Student: The target is a SnoaL-like domain-containing protein.

Its sequence is: MGDALKDTRAAVEAYLAALNAHDADAVAACVAEDFVNEHTSSLGRSRSGRAEYRAALTGFLEDFGDLHYLPERFLVDGESAAVPYVMTFRMRSAGDRPVRVRGVFVFTVAHGLITRRTDYWDSGEVQRQLA

The starting minibinder is: MSVIEEILQAVKYLVKRLEKDGNLSEESREKLRRLKEVVEEYKKGNMSEDEFFYEARDIVQELSELVPDSDSPRMIFFYFFILVKRYEAERERR

This is the structural model for those sequences.
Amino acid sequence: MGDALKDTRAAVEAYLAALNAHDADAVAACVAEDFVNEHTSSLGRSRSGRAEYRAALTGFLEDFGDLHYLPERFLVDGESAAVPYVMTFRMRSAGDRPVRVRGVFVFTVAHGLITRRTDYWDSGEVQRQLA
Amino acid sequence: MSVIEEILQAVKYLVKRLEKDGNLSEESREKLRRLKEVVEEYKKGNMSEDEFFYEARDIVQELSELVPDSDSPRMIFFYFFILVKRYEAERERR
């Protein structure tokens, strides 16, 4: 019981650290080969498989300058975790305008690797800040 | 920065971003070449602000429909169309 919770939290923490380091290879190393990345917002692009996810990371990290996820809580239950976050970045296509988005990641972890990430966020927050 | 200057910068970023991806169809590459020409003609003073706007808007709209979802920089297109709405709103007040 306690070991599963620590393993789940460690996998998620490593993943967020890799994202915040802007290290696409390290990010890809944190997810399973059959990883599913799902977005609930129309502006997000869902990806299936580590290879497809890794291929998309380069453009994402370029377009979203100074990307940082600040986890507000880690709500861990077995092999699942929910992480409310604050995401900040500079939108490179918009002259490095700062953007701040609140959302929730939900993760599933198996064998120390993330098998699924669902990203719940509101694209309307971005629209209001860019208008 | 004026709305048209923001549009110019967004278009220039979009062109660079799509050229790097390398997965464009031939039709998309033709649209991109046309968009680059429009940018250069505007920068040279050979197009009015309105001419540049309508040309760029139409080409970017076509690109947004042609680029596969797997390769589409959705946030960049989204921002461009926010700027389109702003420019059109300013035109109505003139």

Tutor: Every structure and outcome here comes from computation, not from an assay.

Student: What happens with the binder replacements D71T and I76T?

Tutor: Together they are predicted to strengthen binding, and this design becomes the baseline. Binder position 71 trades a faint contact with target Arg45 for one with Ala55, while Thr76 rests against target Ser93 as isoleucine did. Two hydrogen bonds to the target's Gly44–Arg45 loop disappear, but so does a close approach between positive charges, binder Arg74 and target Arg45. That relief may help, though neither replacement can be credited alone.

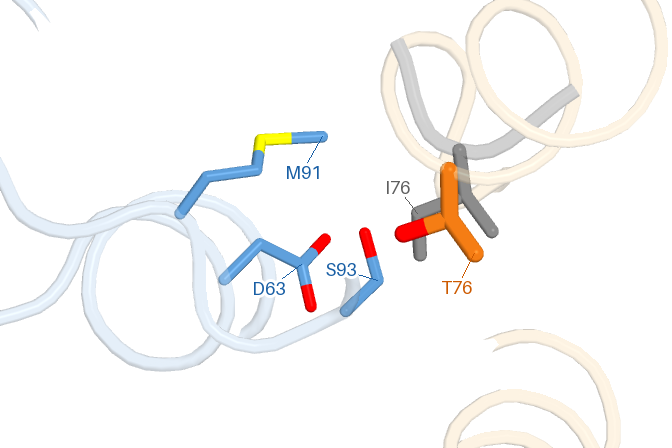
I76T, with the old side chain in gray, the new one in orange, and target Asp63, Met91 and Ser93 in blue. In every panel, a dashed line is a polar contact in that particular model; a bond that most other predictions lack is treated as absent in the text.

Student: What about A10Y with R17Y?

Tutor: That design is predicted to bind far more weakly and is dropped. In the baseline, binder Ala10 grazes target Ser93, while binder Arg17 lies against target Gly59 and forms a salt bridge with Asp63. Tyrosine cannot supply that positive charge, which may be the problem. However, the new complex cannot be placed reliably, and the two effects are mixed.

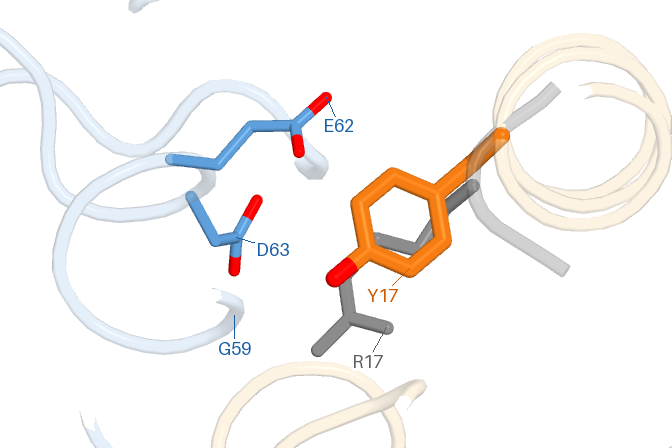
R17Y beside target Gly59, Glu62 and Asp63.

Student: How does I82D fare?

Tutor: The calculation favors it, so it joins the baseline. Binder Ile82 leans on target Gln127, whereas aspartate makes a hydrogen bond to it. A polar group may suit this spot better than a purely hydrophobic one. Elsewhere, binder Gln9 gains contact with target Gly95, binder Met75 reaches target Trp121, and binder Tyr79 forms a hydrogen bond with target Arg97.

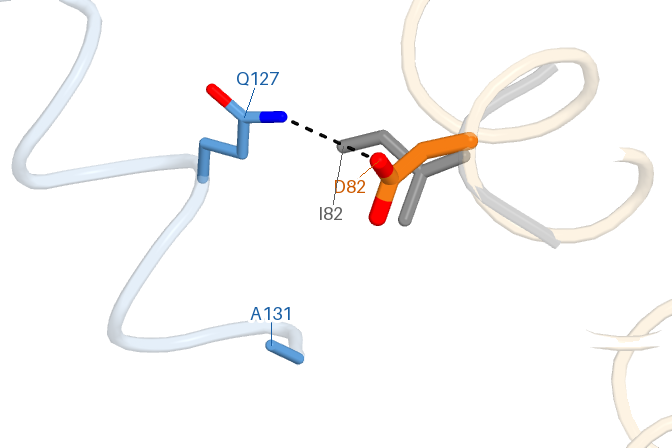
I82D with target Gln127 and Ala131.

Student: And E6Q?

Tutor: Predicted binding is about the same, and the baseline stands. Binder Glu6 forms a salt bridge with target Arg97, which the neutral glutamine only brushes. Binder Gln9 gains a hydrogen bond to the backbone of target Gly95, so the lost bridge may be either minor or compensated.

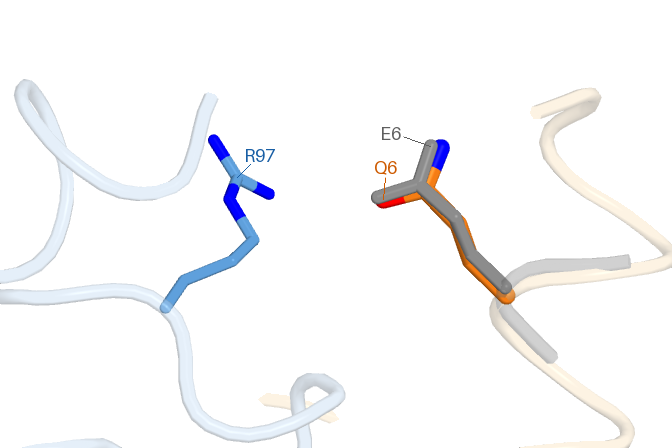
E6Q next to target Arg97.

Student: What does M75I do?

Tutor: It makes little difference to the prediction, so methionine stays. Binder Met75 nestles among target Leu43, Phe64, Met91 and Trp121. The shorter, branched isoleucine keeps Phe64 and Met91, and binder Tyr79 now also meets target Met91. This hydrophobic patch seems to accept more than one nonpolar shape.

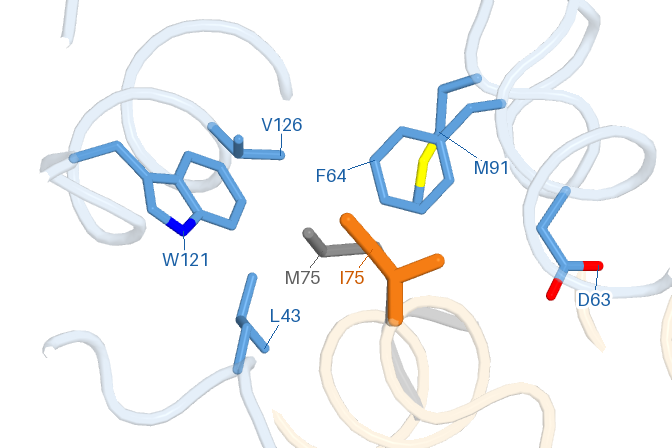
M75I among target Leu43, Asp63, Phe64, Met91, Trp121 and Val126.

Student: Suppose M75I comes with Q9H?

Tutor: The pair is predicted to weaken binding and is not kept. Binder His9 retains glutamine's contacts with target Ala94 and Gly95, adding a hydrogen bond to the Gly95 backbone. Binder Ile75 touches target Leu43, Asp63, Phe64 and Met91, but loses Trp121. Since M75I alone is neutral, suspicion falls on histidine or the combination, though the contacts offer no clear cause.

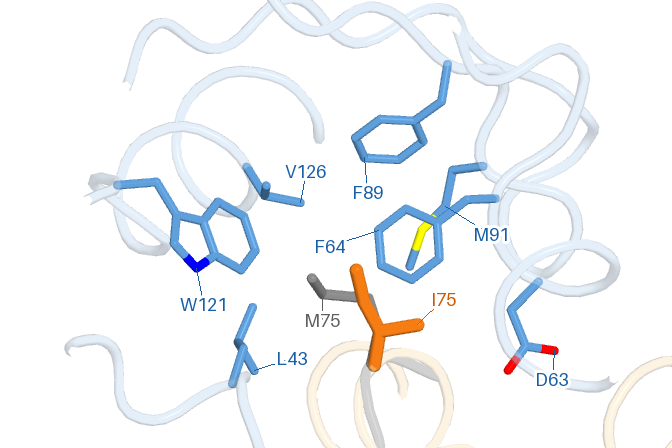
M75I with target Leu43, Asp63, Phe64, Phe89, Met91, Trp121 and Val126.

Student: What is the effect of R91M?

Tutor: The calculation is indifferent, and the baseline holds. Neither arginine nor methionine at this position in the binder's fourth helix makes lasting contact with the target.

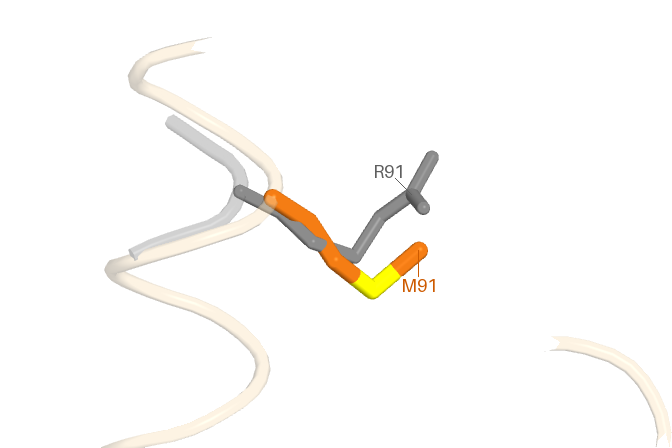
R91M, with no target residue near enough to draw.

Student: And R17Y by itself?

Tutor: It is strongly disfavored by the calculation, so arginine remains. Again the complex has no reliable arrangement, this time without A10Y involved. Binder Arg17 offers a long, flexible chain against target Gly59 and Asp63, and a charge that complements the aspartate. A rigid, neutral ring probably cannot do the same job.

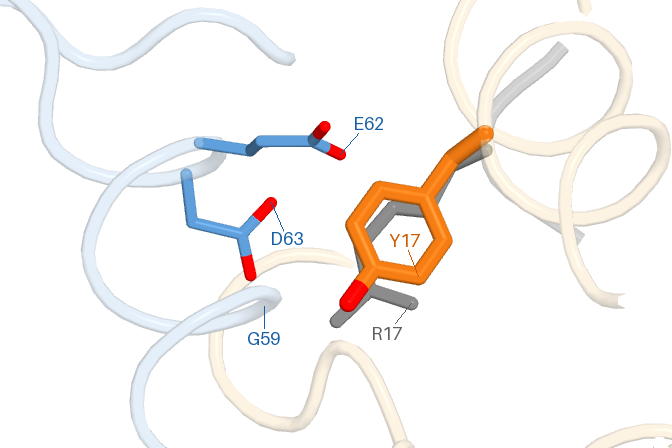
R17Y near target Gly59, Glu62 and Asp63.

Student: How does P73M turn out?

Tutor: This design is predicted to bind more tightly and becomes the baseline. Proline and methionine both only skim target Asp63, so direct contact does not explain it. Nearby, binder Thr71 settles against target Gly44 and Trp121 and makes a hydrogen bond to the Arg45 backbone. Meanwhile, binder Met75 and Phe78 lose target Leu43, and binder Tyr79 loses its bond to target Arg97. Removing proline's backbone constraint may let the start of the fourth helix seat differently.

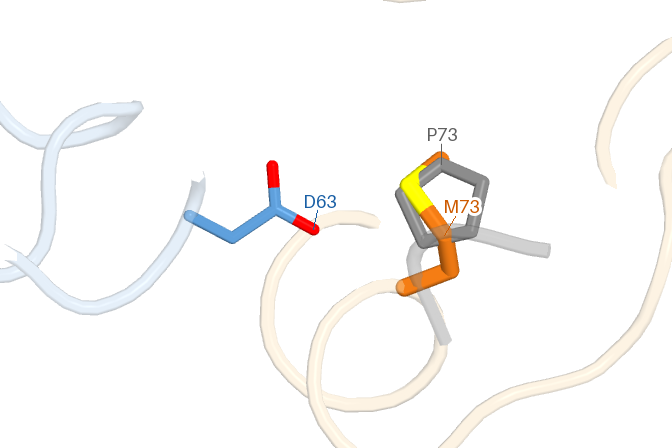
P73M beside target Asp63.

Student: What about I59L?

Tutor: Expected binding hardly moves, and the replacement is left out. Position 59 lies in the binder's third helix, where neither side chain consistently reaches the target.

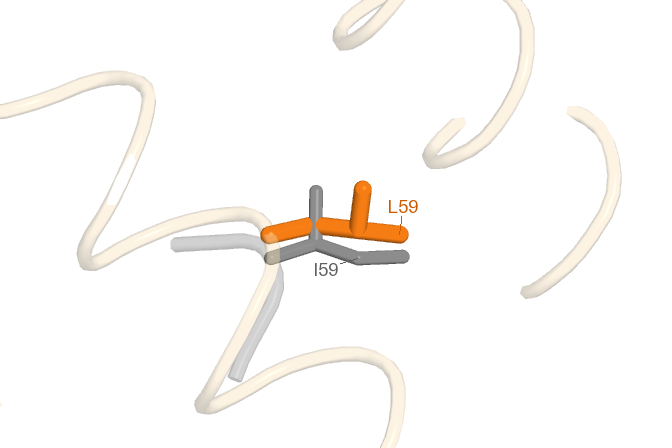
I59L, with no target residue within drawing range.

Student: What comes of F78L?

Tutor: It is about level with the baseline in the calculation, so phenylalanine stays. Binder Phe78 contacts target Gln127, and leucine keeps that contact while adding Leu43. Binder Thr76 gains a hydrogen bond to target Ser93, while binder Ser72 loses touch with target Phe60. The aromatic ring appears dispensable.

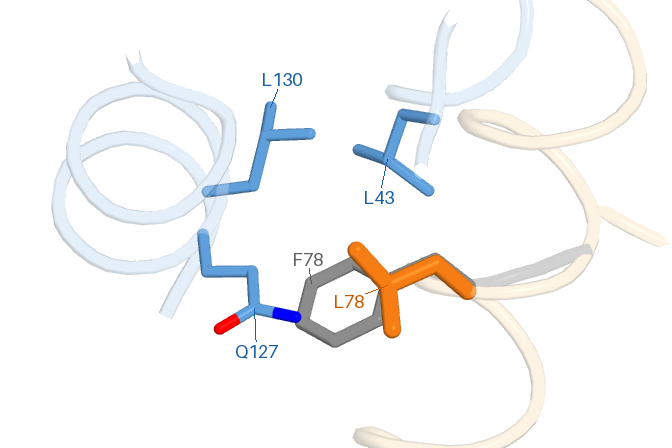
F78L with target Leu43, Gln127 and Leu130.

Student: How about K20N together with T71D?

Tutor: They are predicted to weaken binding greatly, and both are discarded. Binder Lys20 forms a salt bridge with target Glu62, whereas asparagine makes no lasting contact. Binder Asp71 keeps threonine's contact with target Gly44 and its bond to the Arg45 backbone, but lies against Arg45 instead of Trp121. Binder Met75 regains target Leu43, and binder Ser72 loses target Phe60. The missing bridge or a charge near hydrophobic residues could be responsible, but this design cannot separate them.

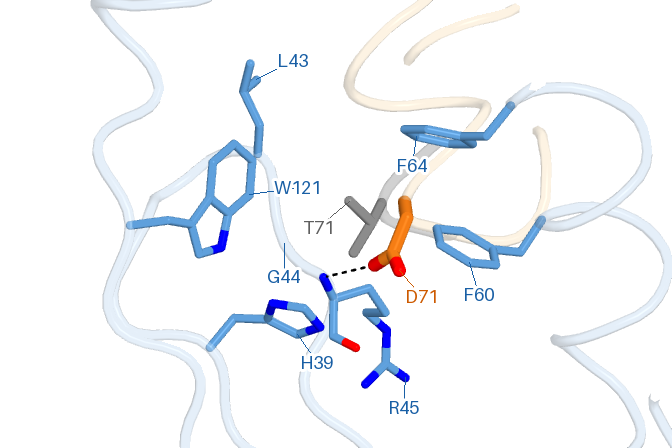
T71D among target His39, Leu43, Gly44, Arg45, Phe60, Phe64 and Trp121.

Student: What happens with Q9S?

Tutor: Modelled binding is essentially unchanged, so glutamine is retained. The shorter serine gives up binder Gln9's contact with target Gly95, suggesting that it contributes little. Elsewhere, binder Thr76 bonds to target Ser93, and binder Ser72 leaves target Phe60.

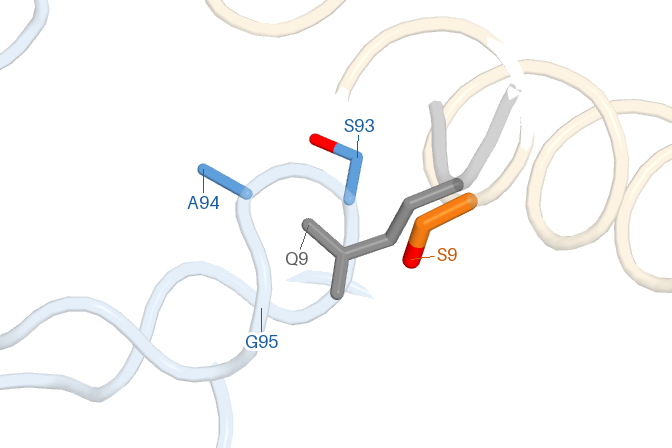
Q9S near target Ser93, Ala94 and Gly95.

Student: And Y79H?

Tutor: The calculation shows no real preference, and the baseline stays. Binder Tyr79 rests on target Ser93, Ala94 and Leu130. Histidine keeps Ala94 and Leu130, while binder Gln9 gains a hydrogen bond to the backbone of target Gly95. A smaller ring seems sufficient here.

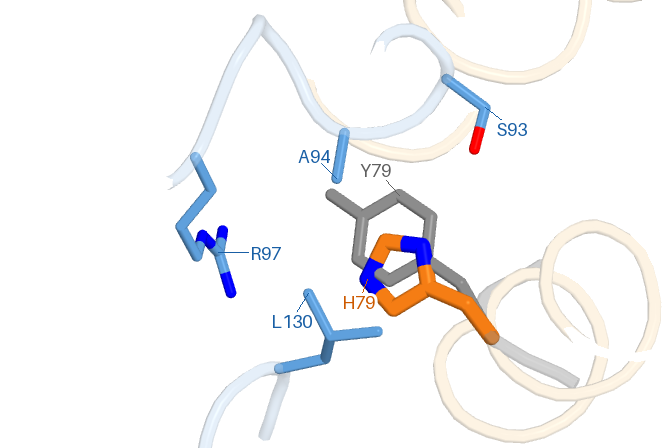
Y79H with target Ser93, Ala94, Arg97 and Leu130.

Student: How does D82T compare?

Tutor: It is predicted to bind about as well and is not adopted. In this baseline, binder Asp82 only grazes target Leu130 and Ala131, while threonine sits against Ala131. Once more, binder Thr76 bonds to target Ser93 and binder Ser72 loses target Phe60. The earlier benefit at position 82 may therefore reflect a small polar side chain more than a negative charge.

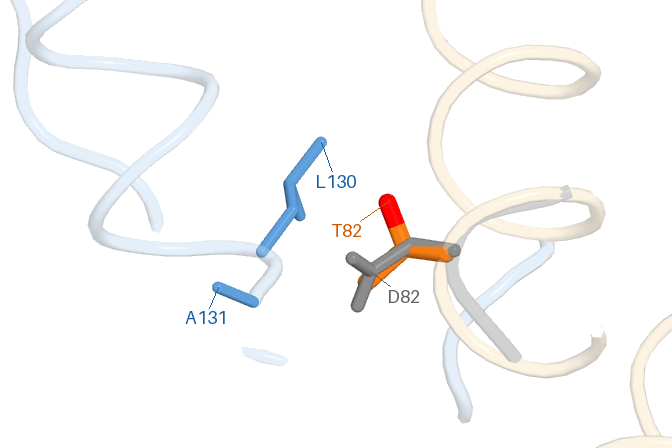
D82T beside target Leu130 and Ala131.

Student: What does E6L do?

Tutor: It leaves predicted binding much as it is, so glutamate stays. Leucine abandons the salt bridge with target Arg97, and binder Met75 loses target Met91. In exchange, binder Tyr79 bonds to target Arg97, binder Gln9 bonds to the target's Gly95 backbone, and binder Phe78 meets target Leu43. As with E6Q, this bridge looks expendable.

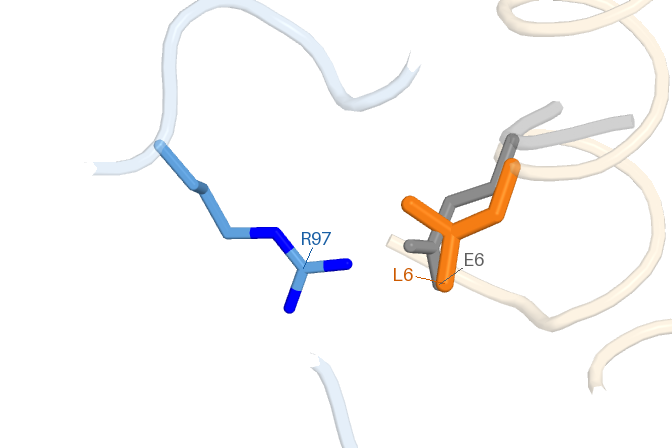
E6L next to target Arg97.

Student: Which design is best overall?

Tutor: The one carrying D71T, P73M, I76T and I82D. It is predicted to bind far more tightly than the start, and its interface is modelled with confidence.

Its sequence is: MSVIEEILQAVKYLVKRLEKDGNLSEESREKLRRLKEVVEEYKKGNMSEDEFFYEARDIVQELSELVPDSTSMRMTFFYFFDLVKRYEAERERR

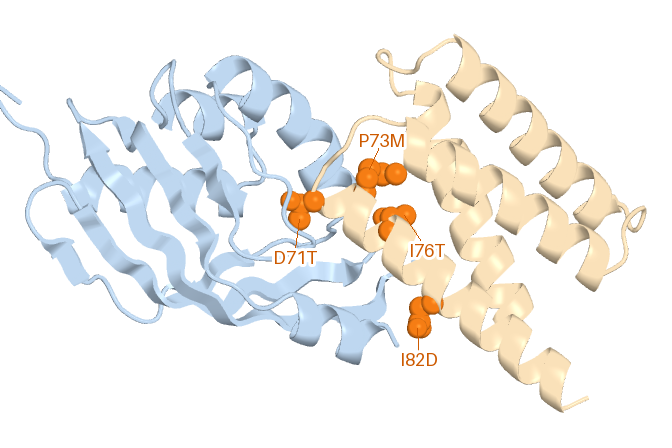
The whole final complex, with the target in pale blue, the binder in pale orange, and side chains that differ from the start as orange spheres.

Student: So what does this target want from a binder?

Tutor: The predictions favor long, positive side chains on the binder's first helix, facing target Glu62 and Asp63. The evidence is strongest for binder Arg17, since Lys20 changes only in a pair. Binder Tyr13 also makes a hydrogen bond to target Asp63, though it is never varied.

On the binder's fourth helix, they favor methionine over proline at 73, a small polar residue at 82, and threonines at 71 and 76, judged together. Binder Thr71 and Arg74 bond to the backbone of the target's Ser42–Arg45 loop, while binder Met75 covers target Phe64, Met91, Trp121 and Val126. Shape has some latitude, as binder Ile75, Leu78 and His79 are each tolerated.

The replacements to avoid are R17Y, K20N with T71D, and Q9H with M75I. Those tried at binder positions 6, 59 and 91 change little. Salt bridges thus appear unequal: the predictions let the one to target Arg97 go, but favor keeping positive charge against the target's acidic helix.